Researcher: A loop glutamate stands out at this site, beside helices rich in aromatic residues. The target is ABC-three component system middle component 6 from Coprobacillaceae, or possibly one domain of it.

Target: MILSNNSNPKNSLYFIGGIILTLMKKKEEYDYLELYTELRNNHNISFQLYNYVLDWLYLISAIKFDEKEGVIKCL

Starting nanobody: QVQLVESGGALVQPGGSLRLSCAASGFTLRLYFVRWYRQAPGKEREWVAGMFGIGISISYEDSVKGRFTISRDDARNTVYLQMNSLKPEDTAVYYCNVPYEGEYWGQGTQVTVSS

Co-folded model of the target and the binder:
């Protein structure tokens, strides 16, 4: 587990995952790279952490991917 | 620095098989989004297959379903496209694509299916 970002709860897996799901309810889907860019505007996350969070959201069935269009969908 | 290199393209007979490779350097492919595209002469580049994350989210273009299989070898940092039951209409330059903090494309590998 990556805890090097020091006790800042805004960088925790669950915090970032919650933000992603909230953004996706507003737009229904996001381009894979654009979502990362939007998160980086307000949060200090690495691309590696971003992908780890997405993988977790997928495994708990909170999101799915459209591999053709390169988009992430809520549901 | 970040680089994708496709290989494995060849001339094959209809009904034959090929395995294409997309080797990544400068970053680790594991957990990342990887797609295969192809472009025939005079046509637009079209999506063929894609794989995200740990490899359990995979999809294929309808015309290749059941014939092509995307997979990866994390130890070699490489993604594969196994192409079976090849047809003349599969003739194209095949490209891999990885959106890793930006869009990255390989140089392509030529597949020719001809009797």
């Amino acid at each position: 587990m990556i805890l090097s970002n020091n006790s800042n709860p805004k960088n925790s897996l669950y915090f970032i995952g919650g933000i992603i799901l909230t953004l996706m309810k507003k737009k229904e889907e996001y381009d894979y790279l654009e979502l990362y860019t939007e998160l980086r505007n307000n949060h200090n996350i690495s691309f590696q952490l971003y992908n780890y969070v997405l993988d977790w959201l997928y495994l708990i069935s909170a999101i799915k991917f459209d591999e053709k269009e390169g988009v992430i969908k809520c549901l | 620095q970040v680089q994708l290199v496709e290989s494995g393209g060849a001339l094959v007979q209809p009904g034959g098989s090929l395995r294409l490779s997309c080797a990544a350097s400068g970053f680790t492919l594991r957990l990342y989004f990887v797609r295969w595209y192809r472009q025939a002469p005079g046509k637009e580049r079209e999506w063929v297959a894609g794989m995200f994350g740990i490899g359990i989210s995979i999809s294929y273009e309808d015309s290749v379903k059941g014939r092509f299989t995307i997979s990866r070898d994390d130890a070699r940092n490489t993604v594969y496209l196994q192409m079976n039951s090849l047809k003349p209409e599969d003739t194209a330059v095949y490209y891999c694509n990885v959106p890793y903090e930006g869009e990255y494309w390989g140089q392509g590998t030529q597949v020719t299916v001809s009797s």

Modeller: Every structure and binding outcome here is computed, with none measured. Numbering runs sequentially along each chain, not by an antibody scheme. That glutamate is target Glu67, and edits always concern the nanobody.

Researcher: Serine 57 in CDR2 rests against target Tyr58 and hydrogen-bonds to Glu67. Would serine 57 to leucine mature affinity?

Modeller: No, predicted affinity erodes, so the starting design stays. The mutant has no reliable pose, perhaps because leucine cannot donate a hydrogen bond to the carboxylate.

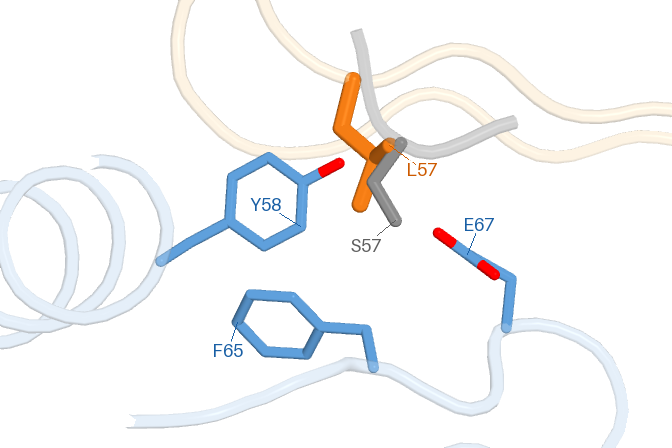
Serine 57 to leucine near target Tyr58, Phe65 and Glu67, with the old side chain gray, the new orange and the target blue. Only one of the repeated predictions is pictured each time, with dashes for its possible hydrogen bonds; the text follows the consensus of the predictions, so the two can differ.

Researcher: Take serine 57 to alanine with glutamate 101 to threonine, where the CDR3 glutamate lies against target Phe47. Enhancing, neutral or detrimental?

Modeller: Detrimental in the prediction, again without a dependable pose. Alanine also lacks the hydroxyl, though threonine may share the blame.

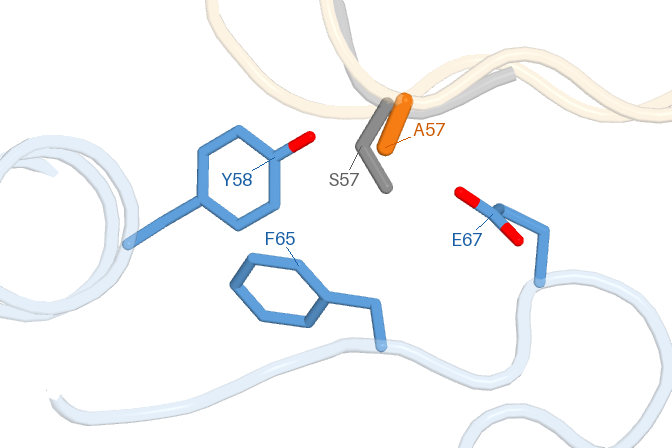
Serine 57 to alanine near target Tyr58, Phe65 and Glu67.

Researcher: Next come leucine 31 to glutamine, phenylalanine 33 to valine, arginine 35 to asparagine and phenylalanine 52 to isoleucine. Leu31 grazes target Asn51, and Arg35 skims the Glu67 loop. Phe33 meets target Tyr32, Glu67 and Gly70, while Phe52 meets target Tyr32, Leu54 and Phe65. Is affinity enhanced?

Modeller: No, it is predicted to be greatly diminished, with no settled pose. Removing two rings plausibly hollows out the interface, but no edit is isolated.

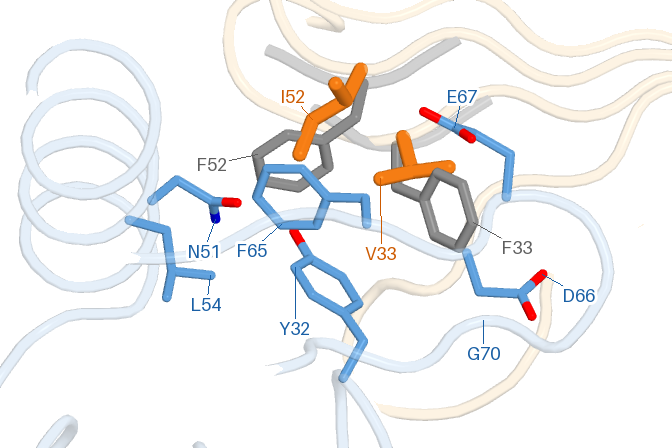
Phenylalanine 52 to isoleucine and phenylalanine 33 to valine, overlaid on the earlier pose near target Tyr32, Phe65 and Glu67.

Researcher: I only have budget for improvements. Does tyrosine 32 to leucine qualify? This CDR1 tyrosine sits against target Phe47 and Asn51.

Modeller: It qualifies: predicted binding goes up, making this the best design so far. Leucine keeps both contacts. Binder Arg35 gains a hydrogen bond to the target's Lys68 backbone, while binder Phe52 leaves target Tyr32. The smaller side chain may let the nanobody seat more comfortably.

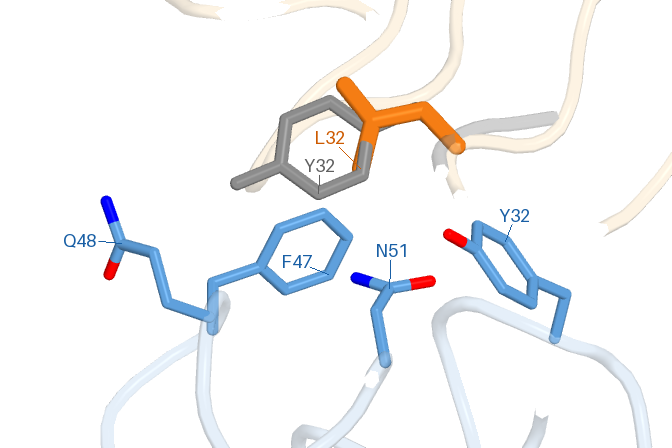
Tyrosine 32 to leucine near target Phe47, Gln48 and Asn51.

Researcher: Would leucine 29 to serine with isoleucine 54 to serine mature affinity? Leu29 has no lasting contact, and Ile54 just brushes target Asp55.

Modeller: Yes, modelled affinity matures, and both edits carry forward. Ser29 meets target Gln48, and Ser54 hydrogen-bonds to Asp55 through both backbone and side chain. Binder Leu32 trades target Phe47 for Leu54 and Asp55, and binder Phe52 trades target Leu54 for Tyr58. A hydroxyl probably suits the aspartate better than a hydrocarbon does, though either serine could contribute.

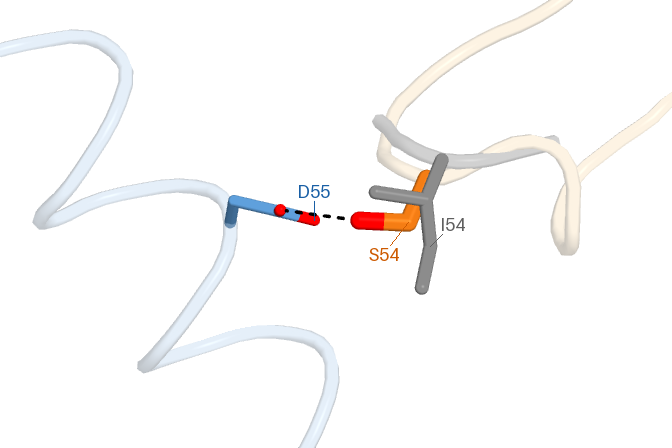
Isoleucine 54 to serine beside target Asp55.

Researcher: Classify phenylalanine 52 to tyrosine, serine 54 to glycine, serine 57 to arginine and tyrosine 100 to isoleucine together. The old residues respectively engage target Tyr58 and Phe65, Asp55, Tyr58 and Glu67, and Phe47.

Modeller: Strongly detrimental, as computed, and the pose is uncertain. Losing both serine hydroxyls could matter, but two aromatic contacts change as well.

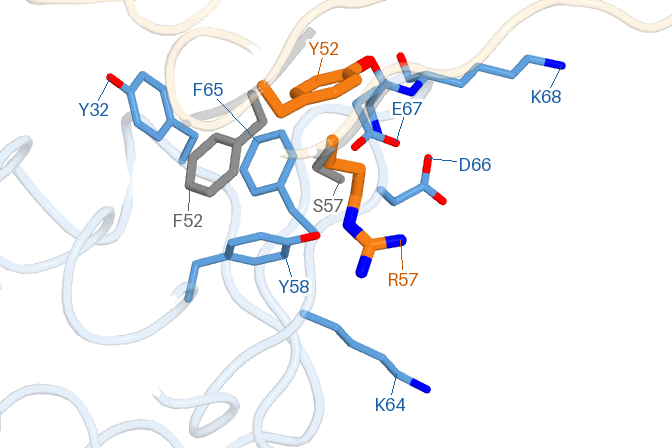
Phenylalanine 52 to tyrosine and serine 57 to arginine, overlaid on the earlier pose near target Tyr58, Phe65 and Glu67.

Researcher: Consider leucine 32 to valine, glycine 50 to proline, phenylalanine 52 to valine and glycine 102 to asparagine. Leu32 touches target Asn51, Leu54 and Asp55, and Phe52 touches Tyr58 and Phe65. The glycines graze target Glu67 and Leu33, respectively. Is affinity enhanced over the best design so far?

Modeller: No, expected affinity is sharply diminished, and no convincing pose emerges. The valines may be too short, or proline may distort the backbone.

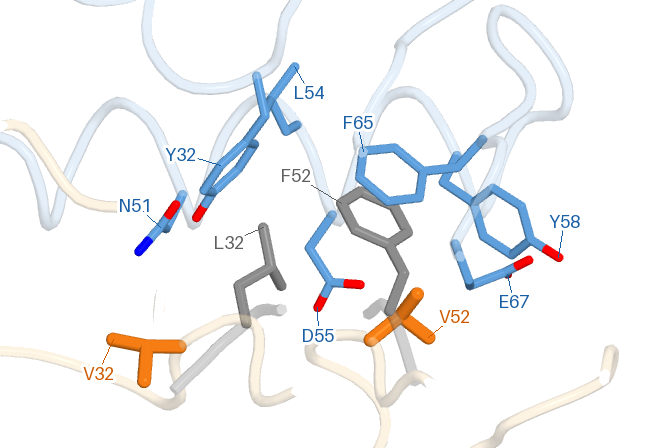
Phenylalanine 52 to valine and leucine 32 to valine, overlaid on the earlier pose near target Asn51, Tyr58 and Phe65.

Researcher: Glutamate 103 in CDR3 leans on target Leu33. Does glutamate 103 to aspartate earn a place in my budget?

Modeller: It doesn't; predicted binding is flat, so glutamate stays. The shorter aspartate hardly reaches Leu33, suggesting that this contact contributes little.

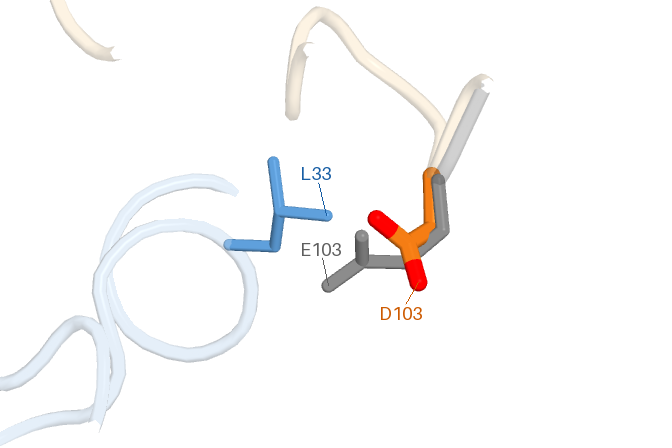
Glutamate 103 to aspartate beside target Leu33.

Researcher: Would glycine 53 to lysine with tyrosine 100 to histidine be affinity-maturing? Gly53 skims target Asp55, and Tyr100 lies against Phe47.

Modeller: No, predicted affinity erodes badly. Lys53 forms a salt bridge with Asp55, His100 keeps Phe47, and binder Ile56 regains a backbone hydrogen bond to target Tyr58. However, binder Ser54 loses both bonds to Asp55, and binder Leu32 loses that residue too. Lysine may displace better partners, although histidine could also be costly.

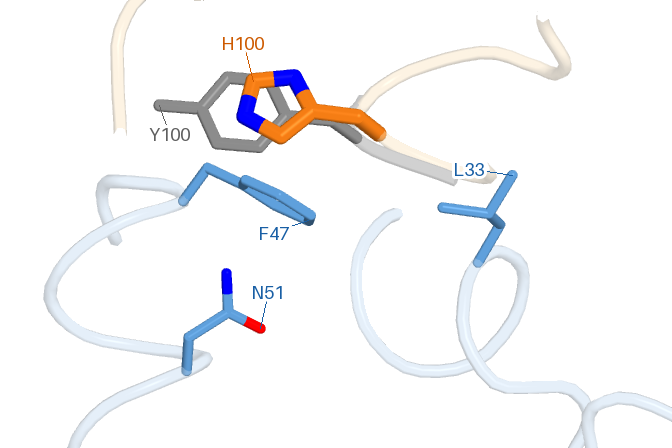
Tyrosine 100 to histidine near target Leu33, Phe47 and Asn51.

Researcher: How would you classify valine 34 to alanine with glutamate 103 to aspartate? Val34 has no regular target contact, and Glu103 touches target Leu33.

Modeller: Neutral in the model, so neither is kept. Ala34 stays off the target, Asp103 only grazes Leu33, and binder Leu32 leaves target Leu54. Since aspartate alone is also neutral, alanine seems tolerated.

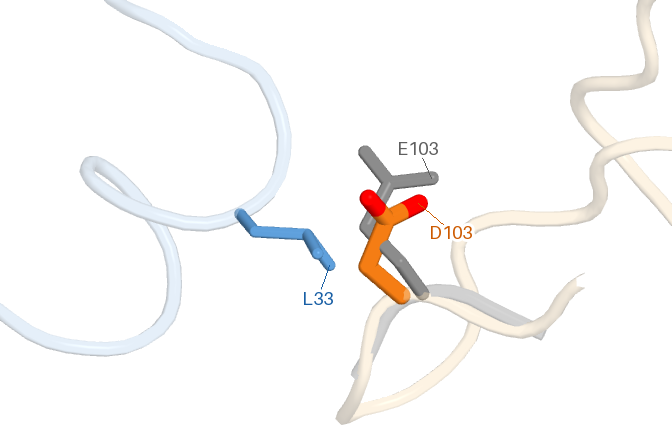
Glutamate 103 to aspartate near target Leu33.

Researcher: Does serine 29 to asparagine with arginine 35 to lysine enhance affinity? Ser29 touches target Gln48, and Arg35 bonds to the Lys68 backbone.

Modeller: No, computed affinity is much diminished. Asn29 keeps Gln48, but Lys35 merely brushes Glu67 and Lys68. Arginine's reach and hydrogen-bonding geometry may matter more than its charge, though the edits are not separated.

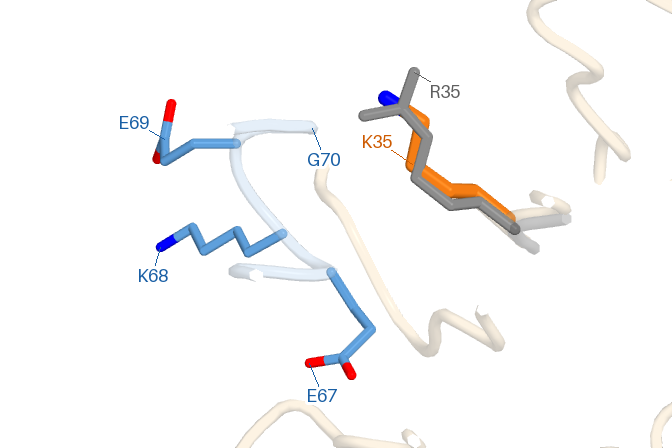
Arginine 35 to lysine near target Glu67, Lys68, Glu69 and Gly70.

Researcher: Glycine 55 in CDR2 makes no consistent contact. Is glycine 55 to serine worth funding as an improvement?

Modeller: No, expected binding is flat, and glycine stays. Serine lightly touches target Tyr58 and Leu59. Binder Ser59 settles against Glu67 while binder Leu32 leaves target Leu54, small shifts that may cancel.

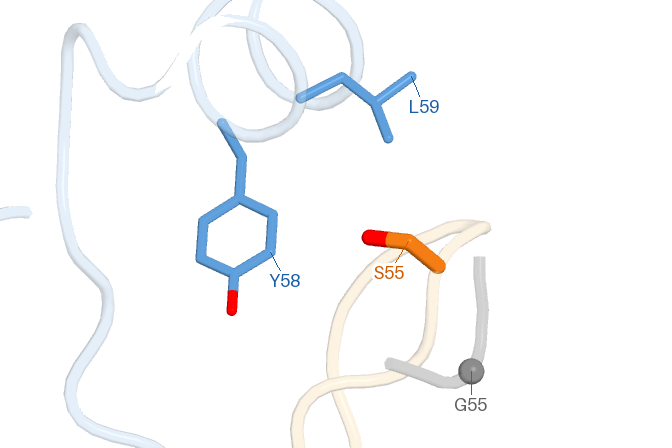
Glycine 55 to serine near target Tyr58 and Leu59, with the old binder overlaid on the new pose.

Researcher: Now glycine 50 to serine, phenylalanine 52 to tyrosine, glycine 53 to isoleucine and serine 57 to alanine. The glycines graze target Glu67 and Asp55, Phe52 meets Tyr58 and Phe65, and Ser57 engages Tyr58 and Glu67. Does affinity mature?

Modeller: No, it erodes severely in the prediction, leaving no trustworthy pose. Added bulk may crowd CDR2, and the hydroxyl at 57 is gone again.

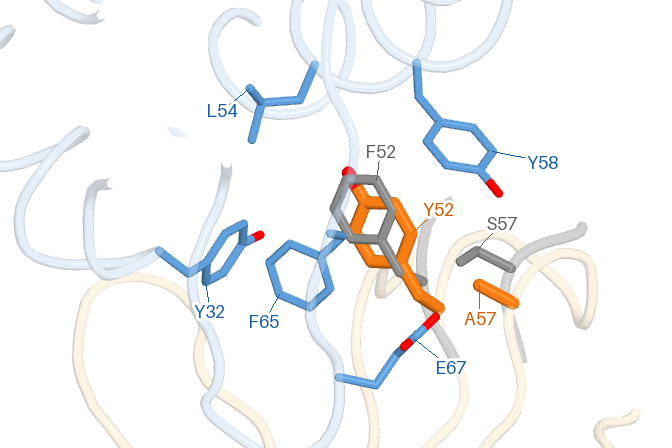
Phenylalanine 52 to tyrosine and serine 57 to alanine near target Tyr58, Phe65 and Glu67.

Researcher: Classify glutamate 101 to phenylalanine. The glutamate rests on target Phe47.

Modeller: Strongly detrimental to predicted affinity. The ring keeps Phe47 and adds target Tyr36, and binder Phe52 regains target Leu54. Meanwhile binder Leu32 loses that leucine, and binder Glu103 loses target Leu33. These exchanges don't explain so large a drop.

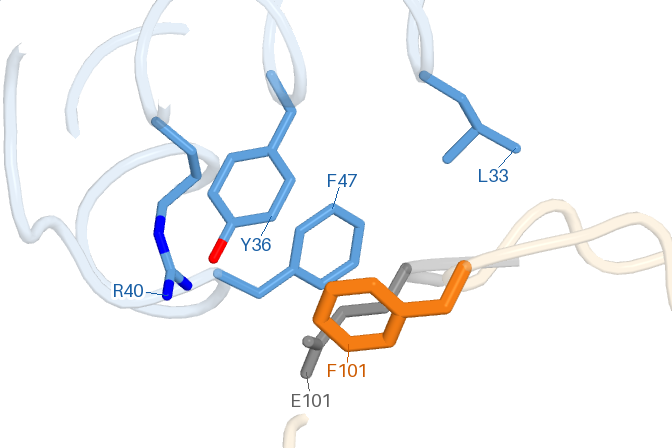
Glutamate 101 to phenylalanine near target Leu33, Tyr36, Arg40 and Phe47.

Researcher: Take leucine 31 to isoleucine, valine 34 to alanine, glycine 55 to serine and isoleucine 56 to leucine. Only Ile56 has a steady contact, with target Tyr58. Is affinity enhanced?

Modeller: Yes, predicted affinity is enhanced, and all four join the best design so far. Ser55 grazes target Tyr58 and Leu59, the other three make no steady contact, and binder Leu32 leaves target Leu54. The contacts don't account for the gain, which might reflect loop shape.

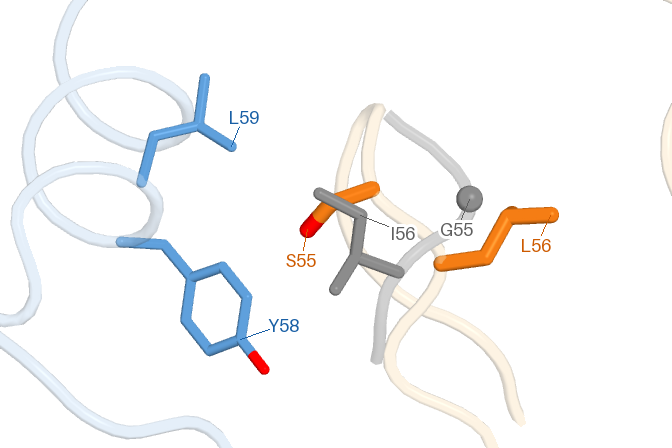
Glycine 55 to serine and isoleucine 56 to leucine near target Tyr58 and Leu59.

Researcher: Does isoleucine 58 to leucine with proline 99 to leucine merit my budget? Ile58 skims target Glu67, and Pro99 sits against target Tyr32 and Leu33.

Modeller: It doesn't; modelled binding goes down, so both are dropped. The leucines keep those contacts, but their neighbours shift. Binder Arg35 gains a bond to the Glu67 backbone, binder Ser55 presses on target Tyr58, and binder Phe52 swaps that tyrosine for target Tyr32. Binder Leu32 and Phe33 lose target Asp55 and Phe65, respectively. Proline's rigidity may help position the loops.

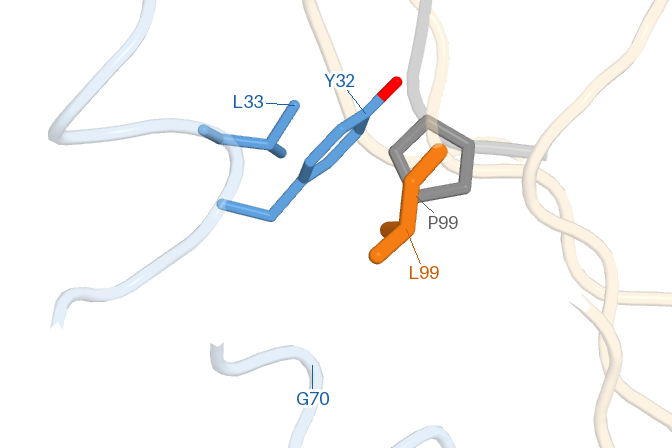
Proline 99 to leucine near target Tyr32, Leu33 and Gly70.

Researcher: Which design is best overall?

Modeller: The one carrying Ser29, Ile31, Leu32, Ala34, Ser54, Ser55 and Leu56. It has a confident modelled interface and is predicted to bind far better than the start.

Final nanobody: QVQLVESGGALVQPGGSLRLSCAASGFTSRILFARWYRQAPGKEREWVAGMFGSSLSISYEDSVKGRFTISRDDARNTVYLQMNSLKPEDTAVYYCNVPYEGEYWGQGTQVTVSS

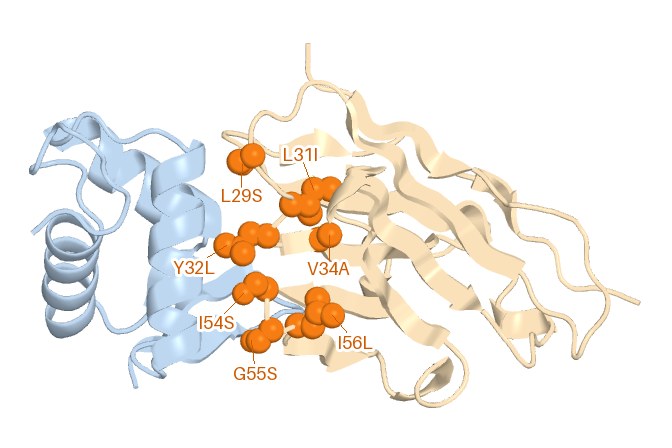
The final complex, with the target pale blue, the binder pale orange and side chains that differ from the start as orange spheres.

Researcher: What does this target want from a binder?

Modeller: The predictions favor small hydrogen-bond donors facing its acids: binder Ser54 for Asp55, and binder Ser57 and Ser59 for Glu67. They also favor binder Arg35 reaching the Lys68 backbone.

For packing, they favor binder Leu32 against target Asn51 and Asp55, and binder Phe33 and Phe52 on the patch formed by target Tyr32, Leu54, Tyr58 and Phe65. In CDR3, Pro99 covers target Tyr32 and Leu33, while Tyr100 and Glu101 meet Phe47.

They argue against replacing Ser57 or putting phenylalanine at 101. Shrinking the binder's phenylalanines or enlarging Gly50 and Gly53 also looks risky, although that evidence comes only from combined edits. A new salt bridge or aromatic contact need not improve predicted binding, especially when existing contacts are lost alongside it.